The bacterial flagellar protein FlgN poses a problem of mixed chemistry. Its site runs along helices on which leucine, isoleucine and methionine lie among charged and amide side chains, so a binder must cover nonpolar surface while accommodating the polar groups beside it.

Target sequence: MNQITQESLEEFAAVIRDLSDTAARIAQVEEAKAAAASQRRHELLDGYIQDEQAQILKLRGLEQRRLTLADALGWKSLTFRQILEKAAPEQDHLLRPLFSDLEQNLKRLEHARKSSEKIINARLHEMNVIMARQQGRSYDNTGNLNTSAPVRTKFQNKYV

Starting design, an 84-residue minibinder: MEEEKEEIKELIFAQLILAAILGVLIGAIIGEDDTIEDLLEEIRELLESVESSSSPRNERIRRLINRAYTIFEELEKEYEEEKE

A model of the two together, with the target as the first chain:
């Protein structure tokens, strides 16, 4: 392995570790958000949202870096398993536990995200029902608004 | 007050947008393309709901939503490029 490939491999491994650490950090925030939302402690949500935004930007930057390094190593568009199938034995030994840790933390994060989203959606529905009652509107048993006055709002690019 | 409830609702929308953005990023990292398009559509719908509401008085919440909008546009562009 030449010096350039070895340097790229070491940086790739470091990015995989950082992705795993960042995913675990976001999972902790999502779990805390779910707890705060379940307890209706809305005053805590703003801080969690700001922290999460920062971590999402970090995760995004690391993923872009991972893709660049994978391309440089000849692994463009390959899954983790495919990379391990092509890797030399010493590369496999380095990367296999790192990919496993990252996959474990991404699974934790996905479960935490889905759980938090369910709780937060339930809170949105509850708020919509409360606000409709205060305005004299009604909701059906599924929580849908009964008003028939449709407002078609198209997605707008805020930079235009 | 009604203003307080509107701020809480806006925080809830911001959380839903961030959760969907996070879902797109997770799907991109692990290579599960079949959920990304659905999540991008969910983000688009959430952003439209926020825009149809009055502009929030709370500058901090407005900045959070605008930042989420920027991330969404970048992800949508990258997803479209990968499909080509």
């Amino acid at each position: 392995m030449n010096q350039i490939t070895q340097e790229s491999l070491e940086e790739f491994a470091a990015v995989i570790r950082d992705l795993s650490d960042t995913a675990a950090r976001i999972a902790q925030v999502e779990e805390a958000k779910a707890a705060a939302a379940s307890q209706r402690r809305h005053e805590l949500l703003d801080g969690y949202i700001q922290d999460e935004q920062a971590q999402i930007l970090k995760l995004r930057g690391l993923e872009q870096r991972r893709l660049t390094l994978a391309d440089a190593l000849g692994w463009k568009s390959l899954t983790f398993r495919q990379i391990l199938e092509k890797a030399a034995p010493e590369q496999d030994h380095l990367l296999r536990p790192l990919f496993s840790d990252l996959e474990q933390n991404l699974k934790r994060l996905e479960h935490a995200r889905k759980s938090s989203e369910k709780i937060i959606n339930a809170r949105l529905h509850e708020m919509n029902v409360i606000m409709a009652r205060q305005q004299g509107r009604s909701y059906d048993n599924t929580g849908n608004l009964n008003t028939s006055a449709p407002v078609r709002t198209k997605f707008q690019n805020k930079y235009v | 007050m009604e203003e307080e409830k509107e701020e809480i609702k806006e925080l809830i929308f911001a959380q839903l947008i961030l959760a969907a953005i996070l879902g797109v990023l997770i799907g991109a990292i692990i290579g599960e393309d079949d959920t990304i398009e659905d999540l991008l559509e969910e983000i688009r719908e959430l952003l439209e709901s926020v825009e149809s509401s009055s502009s929030p008085r709370n500058e901090r919440i407005r900045r959070l939503i605008n930042r989420a909008y920027t991330i969404f546009e970048e992800l949508e562009k990258e997803y479209e490029e990968e499909k080509e």

The binder lays its first helix along the site and adds contacts from its third, while the second contributes little directly. Every structure and every verdict on binding here comes from computation, with nothing measured. Each trial modifies the best design so far and is compared with it.

## Trial 1: Position 11

With p.Leu11Arg in the first helix, the design ranks about the same. The arginine keeps leucine's contact with target Asp46, adds a salt bridge to it and reaches target Leu45. Binder Arg60, however, loses its own bridge to Asp46, so one ion pair may simply replace another. The mutation is not retained.

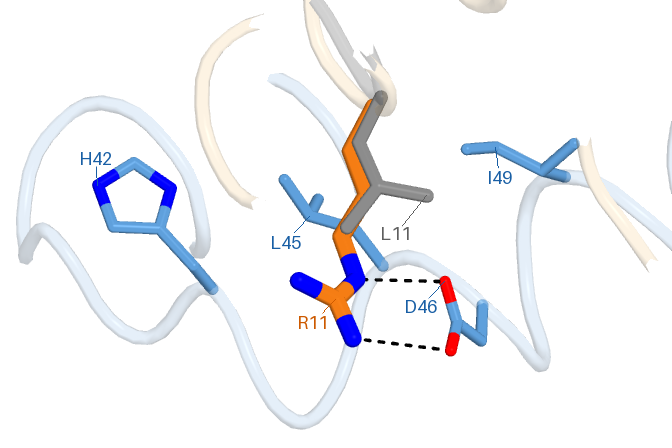
The p.Leu11Arg site, with the old side chain gray, the new one orange, and target His42, Leu45, Asp46 and Ile49 blue. Dashes in these pictures mark polar contacts in a single prediction; the discussion ignores those that don't recur across predictions.

## Trial 2: Position 5

The mutation p.Lys5Leu is predicted to be tolerated, without advantage. Either side chain rests against target Met127 and Ile130, but leucine exchanges a hydrogen bond to target Gln134 for contact with Met131. The trade appears even, and the starting design stays in place.

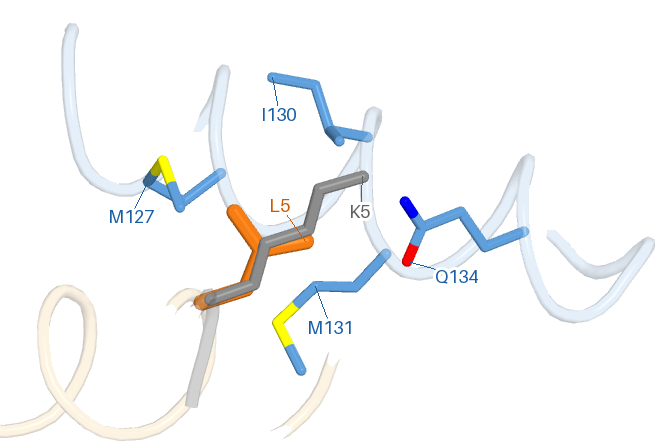
The mutation p.Lys5Leu beside target Met127, Ile130, Met131 and Gln134.

## Trial 3: Position 18

After p.Leu18Ala, midway along the first helix, the modelled interface improves. Leucine touches target Ile49, Gln53 and Ile56, whereas alanine meets only Glu52. Meanwhile binder Ile21 and Ile71 both gain contact with target Ile56, suggesting that removing bulk lets neighbouring side chains settle closer. This becomes the best design so far.

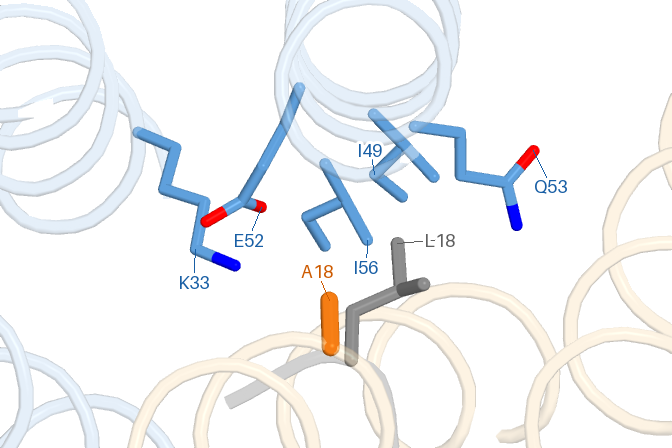
The mutation p.Leu18Ala among target Lys33, Ile49, Glu52, Gln53 and Ile56.

## Trial 4: Position 64

In the third helix, p.Leu64Tyr leaves predicted binding essentially unchanged. Tyrosine preserves the contact with target Ile49 and the backbone hydrogen bond to Gln53, and leans on Gln53 instead of Gln50. The ring evidently finds room, although binder Ile21 and Ile71 lose touch with target Ile56. Leucine is kept.

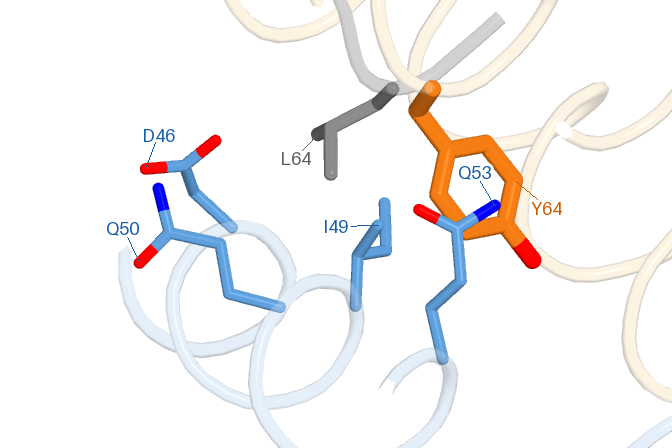
The mutation p.Leu64Tyr with target Asp46, Ile49, Gln50 and Gln53.

## Trial 5: Position 15

The first-helix mutation p.Gln15Arg is predicted to be severely damaging. Glutamine nestles among target Lys33, Leu45, Ile49 and Ile120, with a backbone hydrogen bond to Lys33. With arginine the binder adopts a different pose, and the side chain meets target Glu43 and Leu45 and pairs with Asp46. The original niche probably cannot accept a longer, positive group beside a lysine.

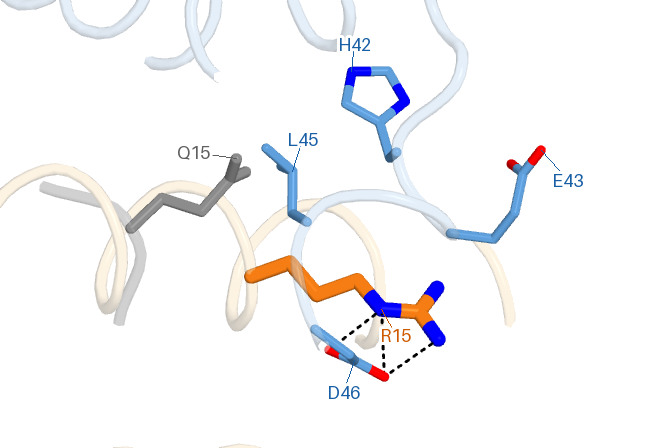
The mutation p.Gln15Arg near target His42, Glu43, Leu45 and Asp46, with the old binder overlaid on the new pose.

## Trial 6: Position 14

With p.Ala14Pro, the modelled interface deteriorates sharply. Alanine sits against target Ile49, while proline finds no lasting partner. The pose shifts, and binder Gln15 loses its packing against target Lys33 and Ile49. Proline lacks the amide hydrogen needed for helical hydrogen bonding and likely distorts the first helix.

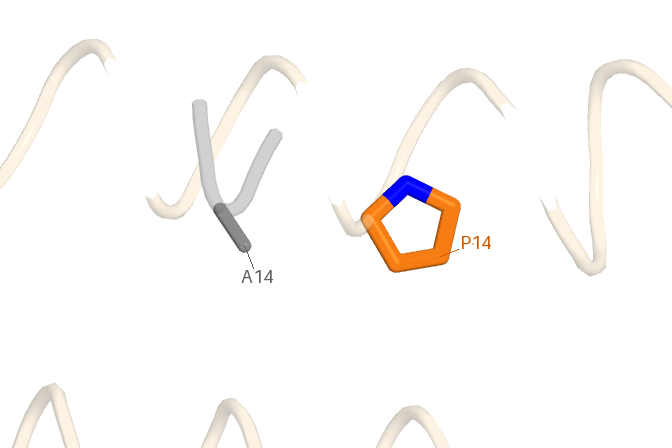
The mutation p.Ala14Pro, with the old binder overlaid on the new pose and no target residue near enough to draw.

## Trial 7: Position 68

The design carrying p.Ala68Asn in the third helix ranks worse. Alanine only grazes target Gln53, and asparagine forms a hydrogen bond to it. That bond may not repay the cost of desolvating an amide, or asparagine's poorer tendency to form a helix.

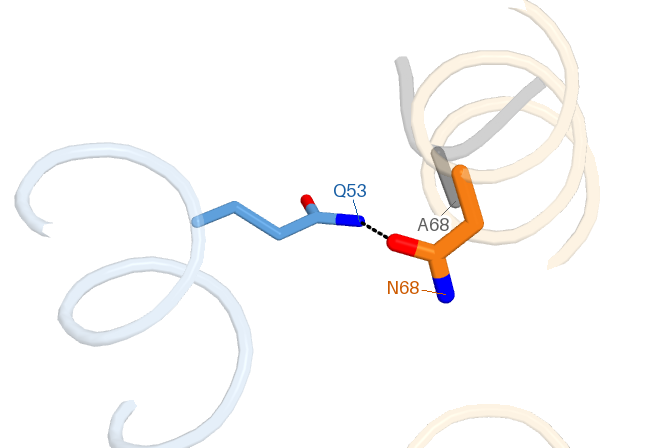
The mutation p.Ala68Asn opposite target Gln53.

## Trial 8: Positions 18, 42 and 64

Together, p.Ala18Leu, p.Glu42Arg and p.Leu64Asp weaken predicted binding. Binder Leu18 returns to target Gln53 and Ile56, and binder Ile21 loses its contact with the latter. In the second helix, Arg42 replaces a like-charge approach to target Glu117 with a hydrogen bond to Asn121. Binder Asp64 introduces another like-charge approach, to target Asp46. Restored bulk and new repulsion are plausible costs, but the trial cannot separate the effects.

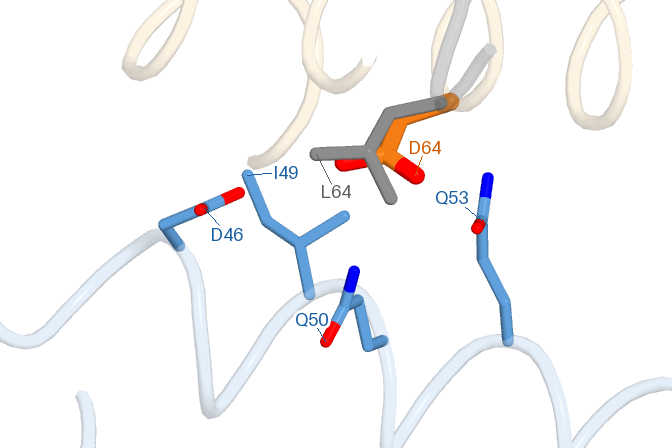
The mutation p.Leu64Asp with target Asp46, Ile49, Gln50 and Gln53.

## Trial 9: Position 29

Near the end of the first helix, p.Ile29Glu is predicted to be damaging. Isoleucine lies against target Leu59, Glu63 and Leu106. Glutamate retains the Leu106 contact and pairs with target Arg66, but brings its charge close to Glu63. Repulsion and reduced nonpolar packing probably outweigh the salt bridge.

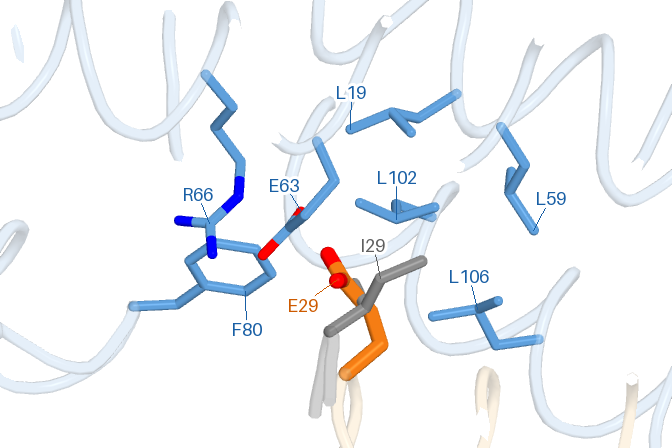
The mutation p.Ile29Glu amid target residues including Leu59, Glu63, Arg66 and Leu106.

## Trial 10: Position 78

Introducing p.Glu78Phe late in the third helix makes the design rank worse. Glutamate forms a salt bridge with target Arg60 and a hydrogen bond to Gln64. Phenylalanine gives up both to rest on target Glu63, Gln64 and Leu67, apparently a poor exchange on this largely polar patch.

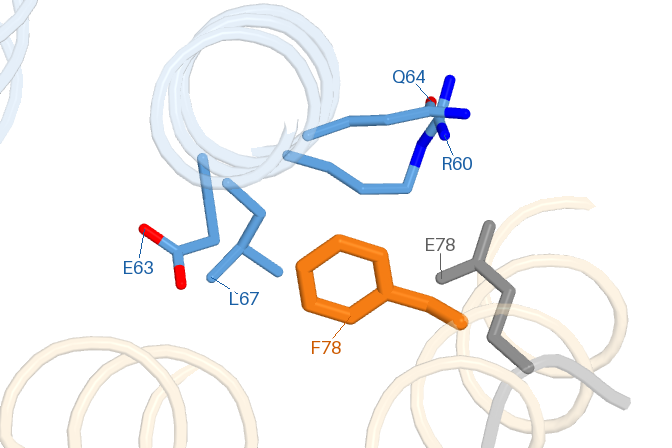
The mutation p.Glu78Phe beside target Arg60, Glu63, Gln64 and Leu67.

## Trial 11: Lysine at position 39

With p.Leu39Lys in the second helix, predicted binding is weaker. Leucine just brushes target Arg113, and lysine holds no consistent target contact. So marginal a contact explains little; the leucine may instead support the binder's own fold.

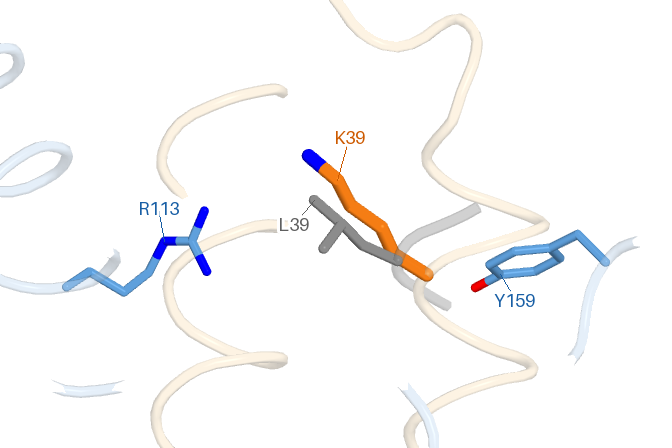
The mutation p.Leu39Lys with target Arg113 and Tyr159.

## Trial 12: Isoleucine at position 39

At the same position, p.Leu39Ile ranks far worse. Isoleucine also loses the glancing contact with target Arg113, which hardly accounts for so large an effect. Since both a charged and a nonpolar replacement fare poorly, leucine's particular shape may matter within the helical bundle.

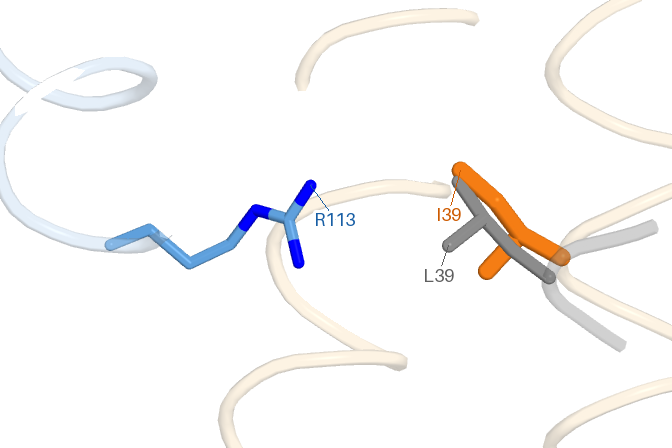
The mutation p.Leu39Ile near target Arg113.

## Trial 13: Isoleucine at position 18

Under p.Ala18Ile, the modelled interface deteriorates. Isoleucine keeps alanine's contact with target Glu52 and adds Gln53 and Ile56. Like leucine, it touches more of the target yet ranks below alanine, supporting the inference that bulk here hinders the overall fit.

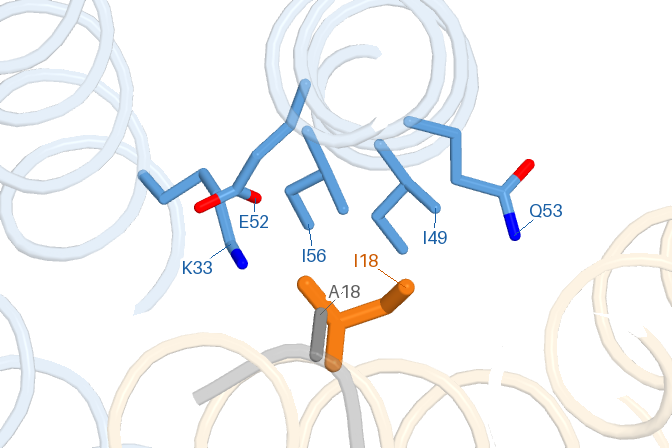
The mutation p.Ala18Ile among target Lys33, Ile49, Glu52, Gln53 and Ile56.

## Trial 14: Position 60

The mutation p.Arg60Leu, in the binder's third helix, gives weaker predicted binding. Leucine still touches target Asp46 and also reaches Gln50, but cannot reproduce arginine's salt bridge. Depriving that aspartate of its countercharge is the likely cost.

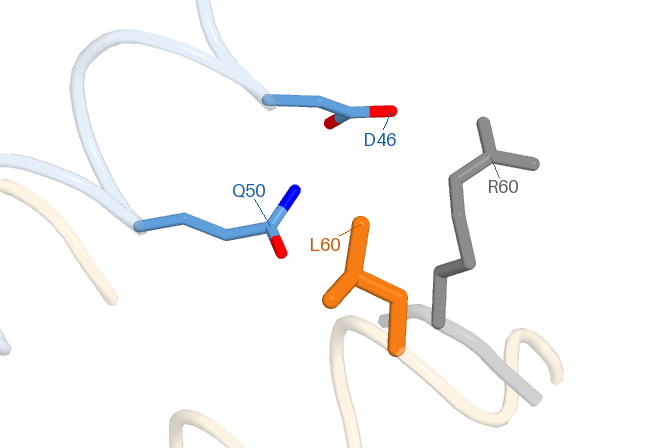
The mutation p.Arg60Leu facing target Asp46 and Gln50.

## Trial 15: Position 20

In the first helix, p.Ala20Val is predicted to be highly damaging. Alanine scarcely reaches target Arg113, and valine merely skims Arg113 and Glu117, so the contacts leave the result unexplained. A β-branched side chain might crowd the binder's own helices.

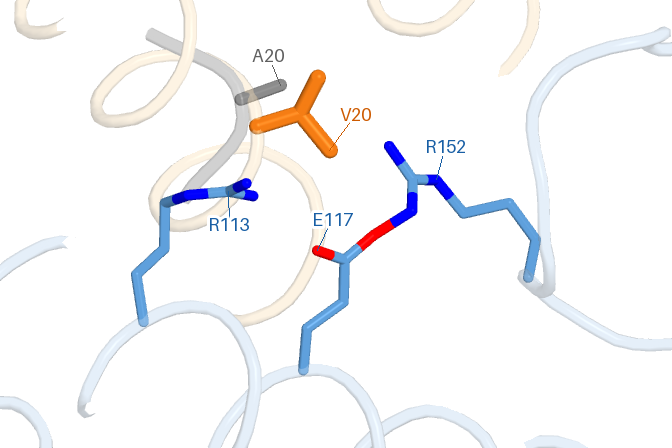
The mutation p.Ala20Val with target Arg113, Glu117 and Arg152.

## Trial 16: Position 53

The loop mutation p.Ser53Leu is predicted to be advantageous. Neither side chain keeps a contact with the target, so any benefit is presumably indirect, perhaps through the loop's conformation. Binder Leu53 joins Ala18 in the best design so far.

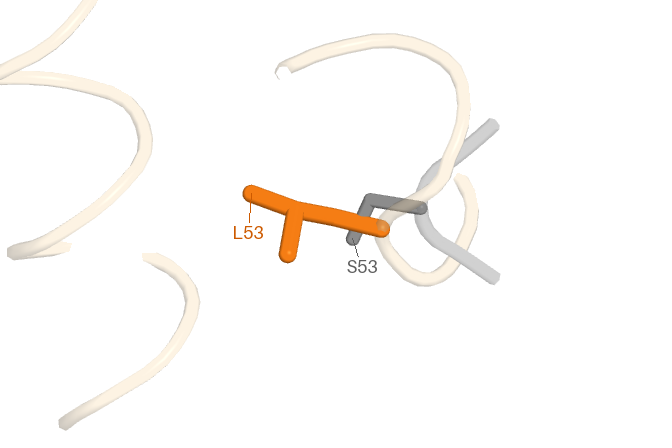
The mutation p.Ser53Leu, with no target residue near enough to draw.

## Trial 17: Positions 22, 74 and 78

Combining p.Leu22Val, p.Glu74Leu and p.Glu78Asp yields a design that ranks better. Binder Val22 keeps leucine's contacts with target Ile26, Ile56 and Leu109, leaving Glu30 and meeting Arg113. Binder Leu74 still lies against target Arg60 but forfeits glutamate's salt bridge. Binder Asp78 maintains the other bridge to that arginine and gains a hydrogen bond to target Gln64.

Elsewhere, binder Gln15 adds a hydrogen bond to the backbone of target Lys33, and binder Leu25 reaches target Ile56. This suggests a closer fit, though no single mutation can be credited. All three are kept.

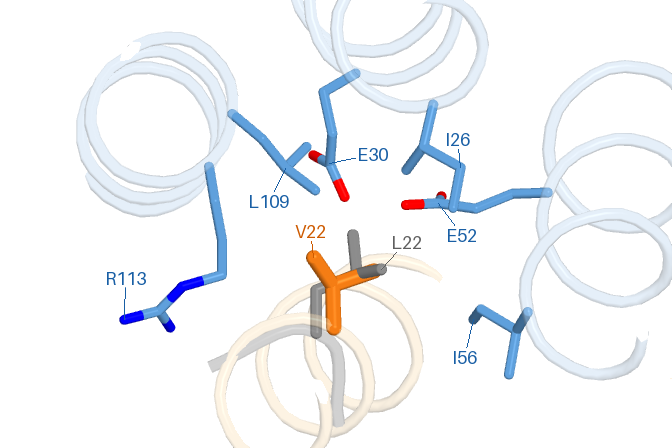
The mutation p.Leu22Val among target Ile26, Glu30, Glu52, Ile56, Leu109 and Arg113.

## The resulting design

The best design overall carries p.Leu18Ala, p.Leu22Val, p.Ser53Leu, p.Glu74Leu and p.Glu78Asp. It ranks far better than the starting design, and its interface is predicted with confidence.

Final sequence: MEEEKEEIKELIFAQLIAAAIVGVLIGAIIGEDDTIEDLLEEIRELLESVESLSSPRNERIRRLINRAYTIFELLEKDYEEEKE

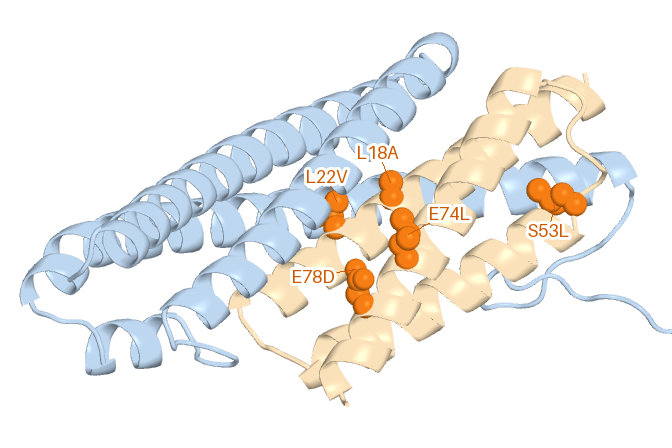
The final complex, with the target pale blue, the binder pale orange and the changed side chains as orange spheres.

The predictions favor an unbroken first helix with a mostly nonpolar face. Binder Ile12, Phe13 and Leu16 cover the region around target Ile120 and Leu124, while binder Ile21, Val22, Leu25, Ile26 and Ile29 cover target Ile56, Leu59, Leu106 and Leu109. Among the residues tried in this helix, glutamine is preferred at position 15 and alanine at 14, 18 and 20.

In the third helix, the models favor complementary charges flanking nonpolar Leu64 and Ile71: arginine at binder position 60 for target Asp46, and a carboxylate at binder position 78 for target Arg60. Leucine is preferred at binder positions 39 and 53, despite little or no target contact.

On the binder, the predictions argue against proline at 14, arginine at 15, added bulk at 18 or 20, glutamate at 29 and asparagine at 68. An extra salt bridge or hydrogen bond does not by itself ensure stronger predicted binding; the fit of the surrounding residues appears to count for more.